The target is the repressor LexA from Bacillota.

Target sequence: MEKKGLIRRDPTKPRAIELLNQEESESFNNFAQTVARVPVVGKVTAGVPITATENIEDYFPLPDHYTRDGEIFMLSVVGDSMIEAGIHNGDYVIVRQQQTANNGDIVVAMTEDDEATVKTFYKEKDHIRLQPENPTMEPLRLKHVTILGKVVGLFRDLN

Starting nanobody, numbered sequentially like the target: EVKLVESGGGLVQPGGSLRLSCAASGSTSRILILGWYRQTPGKQRDLVADIGRRGFPYYGDSVKGRFTISRDNTKNTVYLQMNSLKPEDTAVYYCYGMDASAKEYWGQGTQVTVSS

This is the structural model for those sequences.
Amino acid sequence: MEKKGLIRRDPTKPRAIELLNQEESESFNNFAQTVARVPVVGKVTAGVPITATENIEDYFPLPDHYTRDGEIFMLSVVGDSMIEAGIHNGDYVIVRQQQTANNGDIVVAMTEDDEATVKTFYKEKDHIRLQPENPTMEPLRLKHVTILGKVVGLFRDLN
Amino acid sequence: EVKLVESGGGLVQPGGSLRLSCAASGSTSRILILGWYRQTPGKQRDLVADIGRRGFPYYGDSVKGRFTISRDNTKNTVYLQMNSLKPEDTAVYYCYGMDASAKEYWGQGTQVTVSS
């Protein structure tokens, strides 16, 4: 631990990112374009951390700067509740883990059925409104909402 | 316990092509990332390319457009198609794996030599 290379290796980051130590610094010249492997979560279970090993189904490469402001995970979208926000069934949302949200944020929130849902967040006088962006669907109005994170990006595979 | 076995290395002329294969065996059900690193003498191992279980690839800058990584989950095998090879691609190529708990696995390495 006292030797060069004291930074603990993070296997979710490519080796070039983790080798910022004194003796190996000559290889840093290509460091500027670095990438993080972000967990893709399949199922969210109440009482279990979002990124617990059993929930991770894959890792996705994102530019490293996405991880600067907090932990990032990705979740596949099922259904059409956000279609007017441009989020389609089969998309992946890129989510910054956080427990709070501002009005108009698209959030991932936990339902009572132990399933994550993607909705637009509004704090109203005595409740939280989770708004679908789909005119055929009704909002949820809840006194308490568990926010899992804020949607900060979208990935869609067109193939 | 996961074992990674590489094949396909060898000697090739500049501008030529090689295809590397790596078969994973053992407790492979939770191997999420498969890929390739390479190492030249006196240097650290550098990421060449890797690919997630759902086929999300990533390429190092020096190989983009020339190398293609692919994965067959039914065979637990990852492939690296290397086109337009340059002398700078000469290295030992190591198969790499990572499971859902972020435990890493390495193959023994296969030599690729690009020389006229």

All structures and binding effects described here come from computation, not measurement.

## Design 1

Q: How does the starting nanobody fare with G52R+F56L, both in CDR2?

A: It ranks far worse, with no reliable binding pose. Binder G52 lies just within reach of target D58 and Y59, where arginine may not fit. Binder F56 rests against target F60, Y92 and F155, an aromatic patch that leucine probably covers less well. Either swap could be responsible.

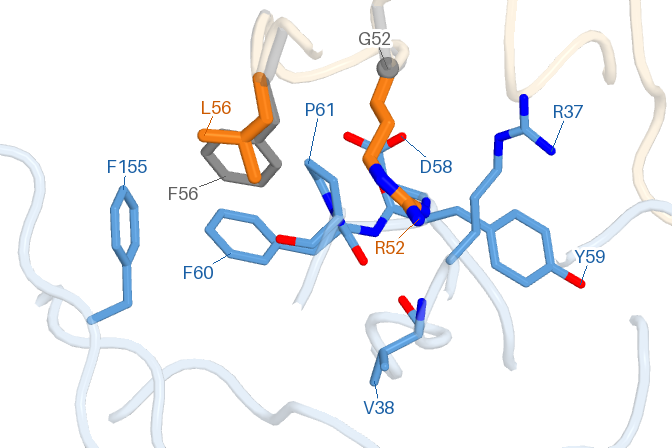
G52R+F56L overlaid on the earlier pose near target D58, Y59 and F60, with old side chains gray, new ones orange and target residues blue. Only one of the repeated predictions is pictured each time, with dashes for its possible hydrogen bonds; the text follows the consensus of the predictions, so the two can differ.

## Design 2

Q: What does I33W+M98H, spanning CDR1 and CDR3, do?

A: Predicted affinity is much lower, and the model cannot settle on a complex. In the starting design, binder I33 contacts target R37 and Y59, while binder M98 meets target P11 and Y59. A bulky tryptophan and a polar histidine may suit this shared surface less than aliphatic side chains.

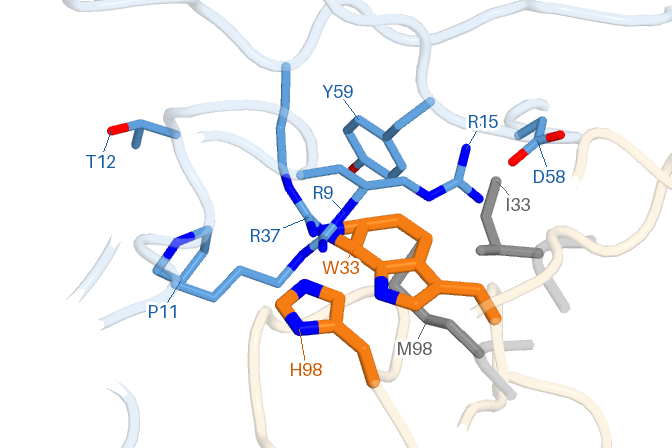
I33W+M98H near target P11, R37 and Y59.

## Design 3

Q: Where does R30N+S101N, in CDR1 and CDR3, rank?

A: Far below the starting design, with its placement uncertain. Binder R30 hydrogen-bonds to the backbone of target T53 and I56, which the shorter asparagine may not reach. Binder S101 only grazes target T53, though its swap cannot be cleared of blame.

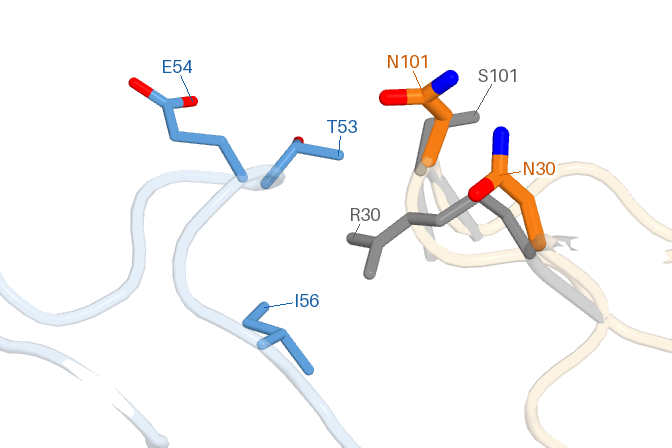
R30N+S101N overlaid on the earlier pose beside target T53, E54 and I56.

## Design 4

Q: What follows from R54Y+Y58H in CDR2?

A: The pair is computed to be strongly unfavorable, and no dependable pose emerges. Binder R54 forms a salt bridge with target E57 and hydrogen bonds with target D58 and Y92. Tyrosine lacks the charge to complement that acidic stretch. Histidine may also cover target V35 and P61 less well than binder Y58 does.

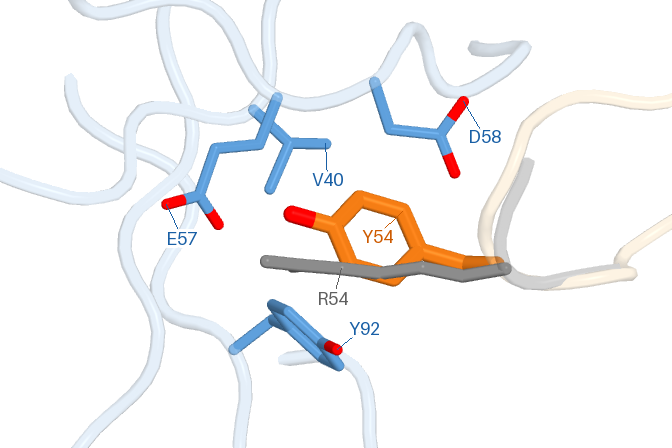
R54Y overlaid on the earlier pose near target E57, D58 and Y92.

## Design 5

Q: How does R30T+R53E, in CDR1 and CDR2, compare with the start?

A: It scores far below, without a convincing docked structure. Threonine probably falls short of the target backbone that binder R30 reaches. Binder R53 bonds to target D58 through its main chain, which glutamate could also do, but a negative charge beside target E57 and D58 may be repelled.

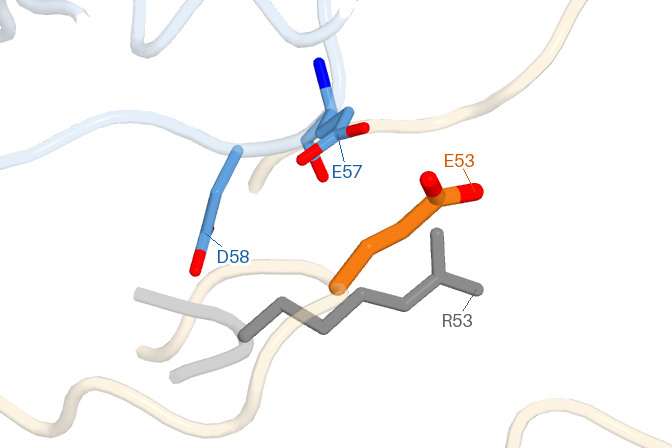
R53E beside target E57 and D58.

## Design 6

Q: What is the effect of D50M+Y58K in CDR2?

A: These swaps are expected to reduce affinity sharply, and the binding mode is unresolved. Methionine cannot reproduce the salt bridge from binder D50 to target R37. Lysine replaces the ring lying against target V35 and P61 with a flexible, charged chain, plausibly a poor match for nonpolar partners.

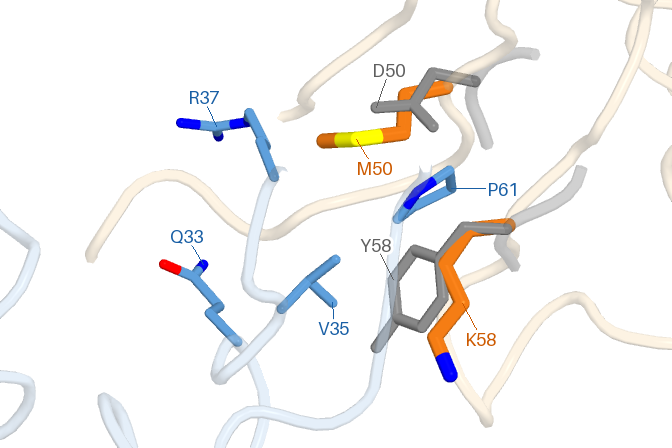
D50M+Y58K near target V35, R37 and P61.

## Design 7

Q: What happens when the CDR2 swaps F56L+Y58H are combined?

A: The design ranks far worse and cannot be placed with confidence. Binder F56 and Y58 together cover a hydrophobic surface that includes target V35, F60, P61 and F155. Shrinking both probably weakens that packing, although neither swap is tested alone.

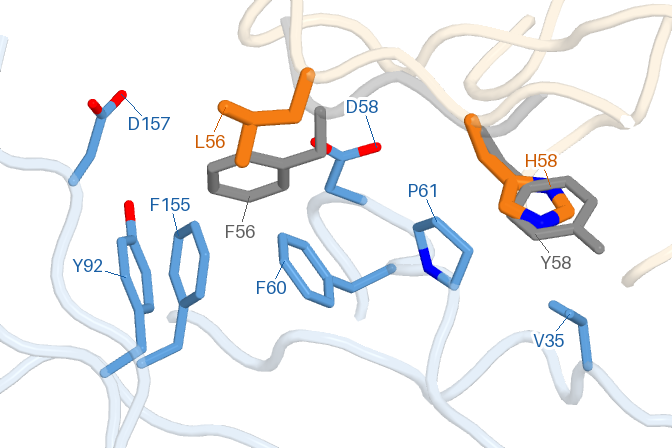
F56L+Y58H near target V35, F60, P61, Y92 and F155.

## Design 8

Q: How does I33V+R54K, in CDR1 and CDR2, fare?

A: Predicted affinity is higher, so this becomes the running best. Binder V33 still touches target R37 but leaves Y59. Binder K54 keeps the salt bridge to target E57 and the main-chain bond to D58, while giving up Y92. As the pose shifts, binder F56 also leaves target Y92 and gains a main-chain hydrogen bond to target R37.

Both swaps trim a side chain while preserving its character, which may let the loops settle better. The contacts alone do not clearly explain the gain.

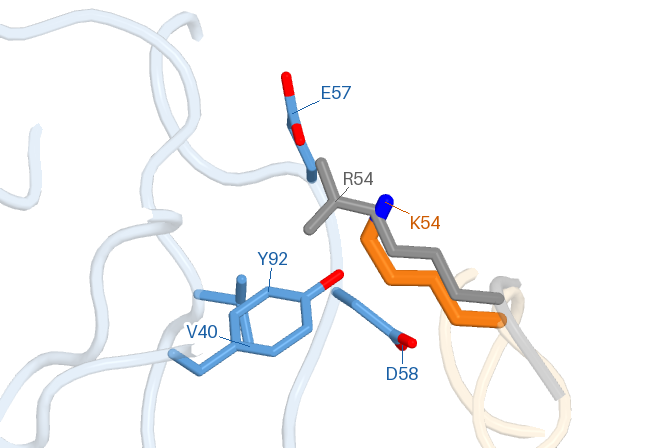
R54K near target E57, D58 and Y92.

## Design 9

Q: What does adding P57I+A102R, in CDR2 and CDR3, do to the running best?

A: It is expected to enhance affinity greatly, and the result is the new running best, carrying I33V+R54K+P57I+A102R. Binder A102 only skims target Y59, whereas R102 lies against that ring and hydrogen-bonds to the backbone of target R37. Arginine's length and hydrogen-bond donors suit both roles.

Binder position 57 stays peripheral, though removing proline could relax the loop, so the credit cannot be divided. In the shifted pose, the binder's framework Y37 bonds to target R37 and binder K54 packs against target E57. Binder F56 trades its bond to target R37 for contact with D58.

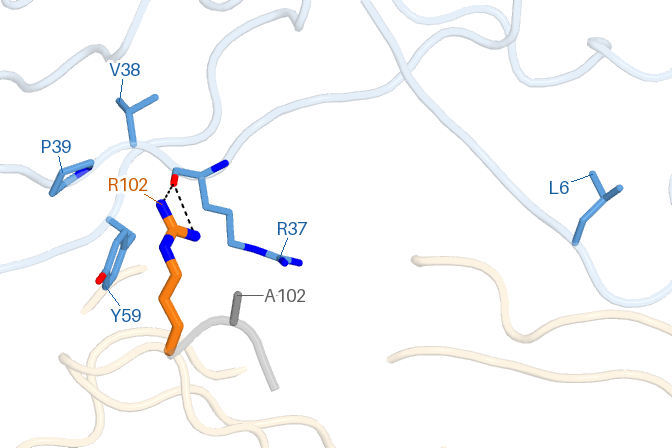
A102R near target R37, V38 and Y59.

## Design 10

Q: How does D50Y+R53P in CDR2 compare with the running best?

A: It scores far below. Binder Y50 leans on target R37 and P61 but loses the salt bridge of D50. Binder P53 touches target D58 without the former main-chain hydrogen bond, perhaps because proline has no backbone NH. The pose moves, and a new salt bridge from binder E104 to target R37 does not appear to compensate.

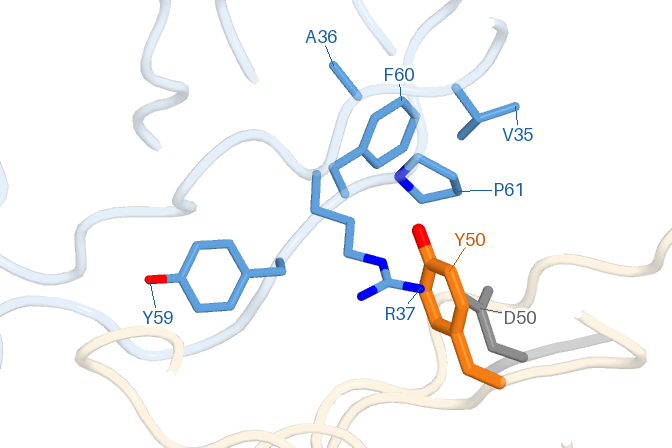
D50Y near target R37, Y59 and P61.

## Design 11

Q: What comes of G52V+Y58P in CDR2?

A: Predicted affinity is much lower, with no trustworthy pose. Valine adds branched bulk where binder G52 sits next to target D58. Proline removes the aromatic cover over target V35 and P61 and may distort the binder's backbone.

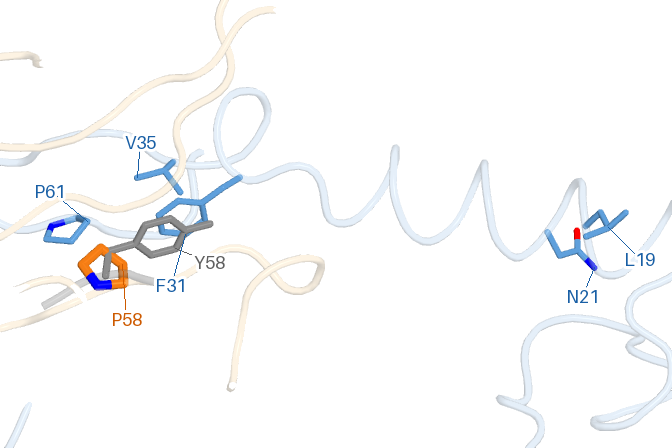
Y58P near target V35 and P61.

## Design 12

Q: Where does K54Q+F56T, in CDR2, rank?

A: It ranks worse than the running best, in a shifted pose. Binder Q54 keeps the main-chain bond to target D58 but, being neutral, loses the salt bridge to E57. Binder F56 in the running best spans target V40, D58, F60, Y92 and F155, while the small threonine reaches only F60 and P61. Both losses plausibly matter.

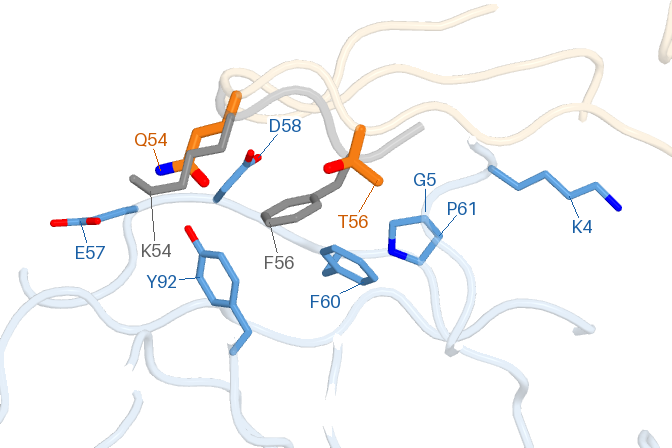
K54Q+F56T near target E57, D58, F60 and Y92.

## Design 13

Q: What does L32V+G52R, in CDR1 and CDR2, do?

A: It is computed to be highly unfavorable, leaving the complex ill-defined. Binder L32 lies along the target from I56 to Y59, and valine may be too short to do so. Arginine at binder position 52 may again crowd the target strand at D58.

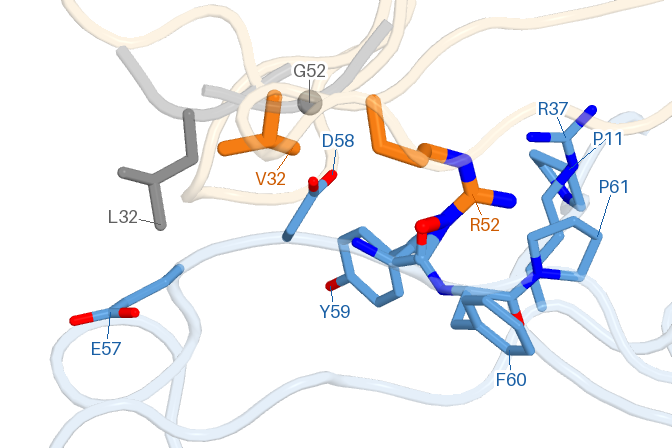
L32V+G52R near target E57, D58 and Y59.

## Design 14

Q: How does D50S+F56M in CDR2 fare?

A: Predicted affinity is lower than for the running best. Binder S50 only brushes target R37, with no salt bridge. Binder M56 still meets target F60, Y92 and F155 but misses V40 and D58. The nanobody shifts, gaining some packing at target F60 and P61, while binder R53 and K54 lose their main-chain bonds to target D58. The lost polar anchors likely outweigh the new packing.

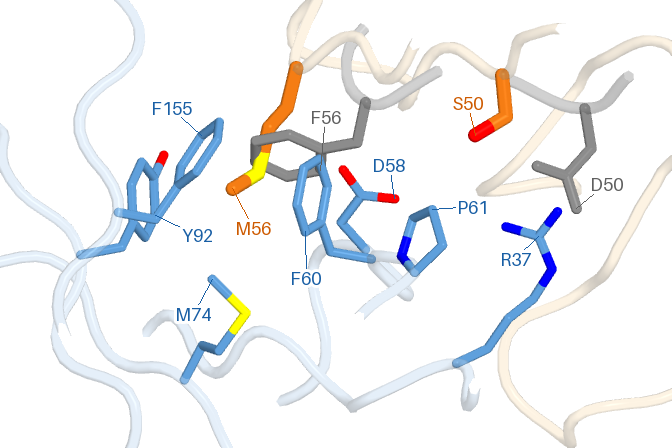
D50S+F56M near target R37, F60, Y92 and F155.

## Design 15

Q: What follows from V33T+R102D, in CDR1 and CDR3?

A: The design scores far below the running best. Binder V33, which rests on target Y59 in the running best, becomes a polar threonine that scarcely reaches it. Binder D102 hydrogen-bonds to target Y59 but loses arginine's packing there and its bond to the target R37 backbone. As the pose shifts, binder Y96 also loses its bond to target R37. This suggests that covering the Y59 ring matters more than bonding to it.

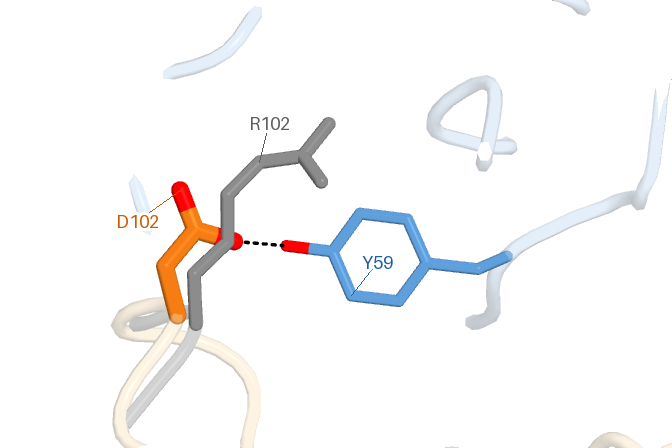
R102D beside target Y59, with the old binder overlaid on the new pose.

## Design 16

Q: What is the effect of G52L+R53K in CDR2?

A: The pair is expected to reduce affinity greatly, and no credible pose is found. Lysine preserves the charge of binder R53 and could keep its main-chain bond to target D58. Suspicion therefore falls on leucine: every replacement of binder G52 accompanies a large drop, though always with a second swap.

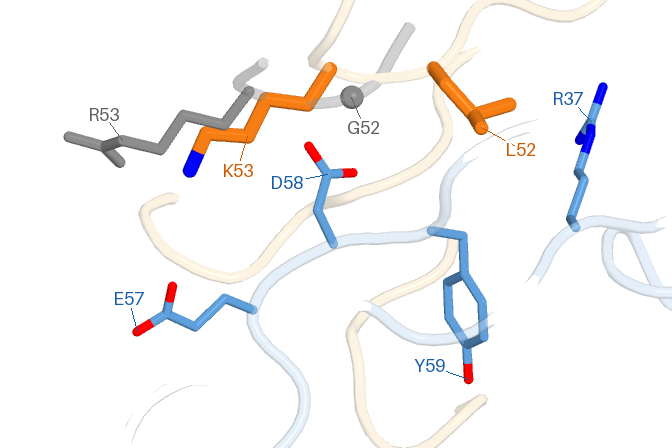
G52L+R53K near target E57, D58 and Y59.

## The overall best

Design 9, with I33V+R54K+P57I+A102R, ranks best. It scores far above the start and has a confidently predicted interface.

Final sequence: EVKLVESGGGLVQPGGSLRLSCAASGSTSRILVLGWYRQTPGKQRDLVADIGRKGFIYYGDSVKGRFTISRDNTKNTVYLQMNSLKPEDTAVYYCYGMDASRKEYWGQGTQVTVSS

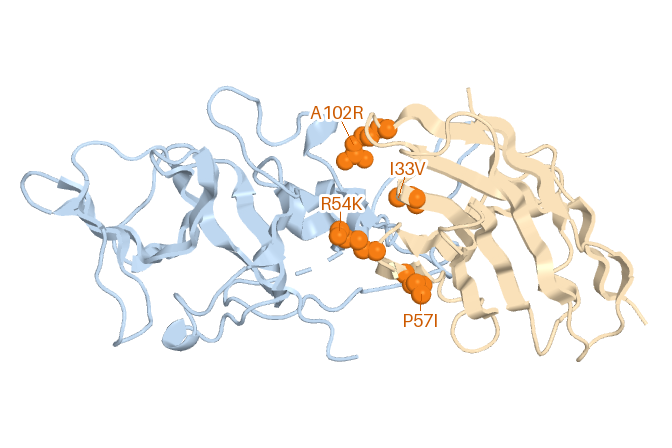
The final complex, with the target pale blue, the binder pale orange and side chains that differ from the start as orange spheres.

## What this target wants

The predictions favor a binder that grips the target strand from E57 to P61 together with target R37. Because the swaps come in pairs, preferences at single positions remain inferences.

Along the acidic E57 and D58 of the target, they favor a positive side chain at binder position 54 and main-chain bonds from positions 53 and 54. Target R37 is best met by binder D50's negative charge, supported by hydrogen bonds from binder Y37 and Y96. Around target Y59, the favored binder residues are the aliphatic L32, V33 and M98, plus R102, which also reaches the target backbone. Aromatic rings suit the hydrophobic surface, with binder F56 on target F60, Y92 and F155, and binder Y58 on target V35 and P61. At the edge, the long binder R30 reaches the backbone of target T53.

In the binder, the predictions argue against enlarging G52, removing the charge at 50 or 54, shrinking the rings at 56 and 58, and shortening R30 or L32. They also disfavor a bulky or polar residue at 33, proline at 53, and an acid at 53 or 102.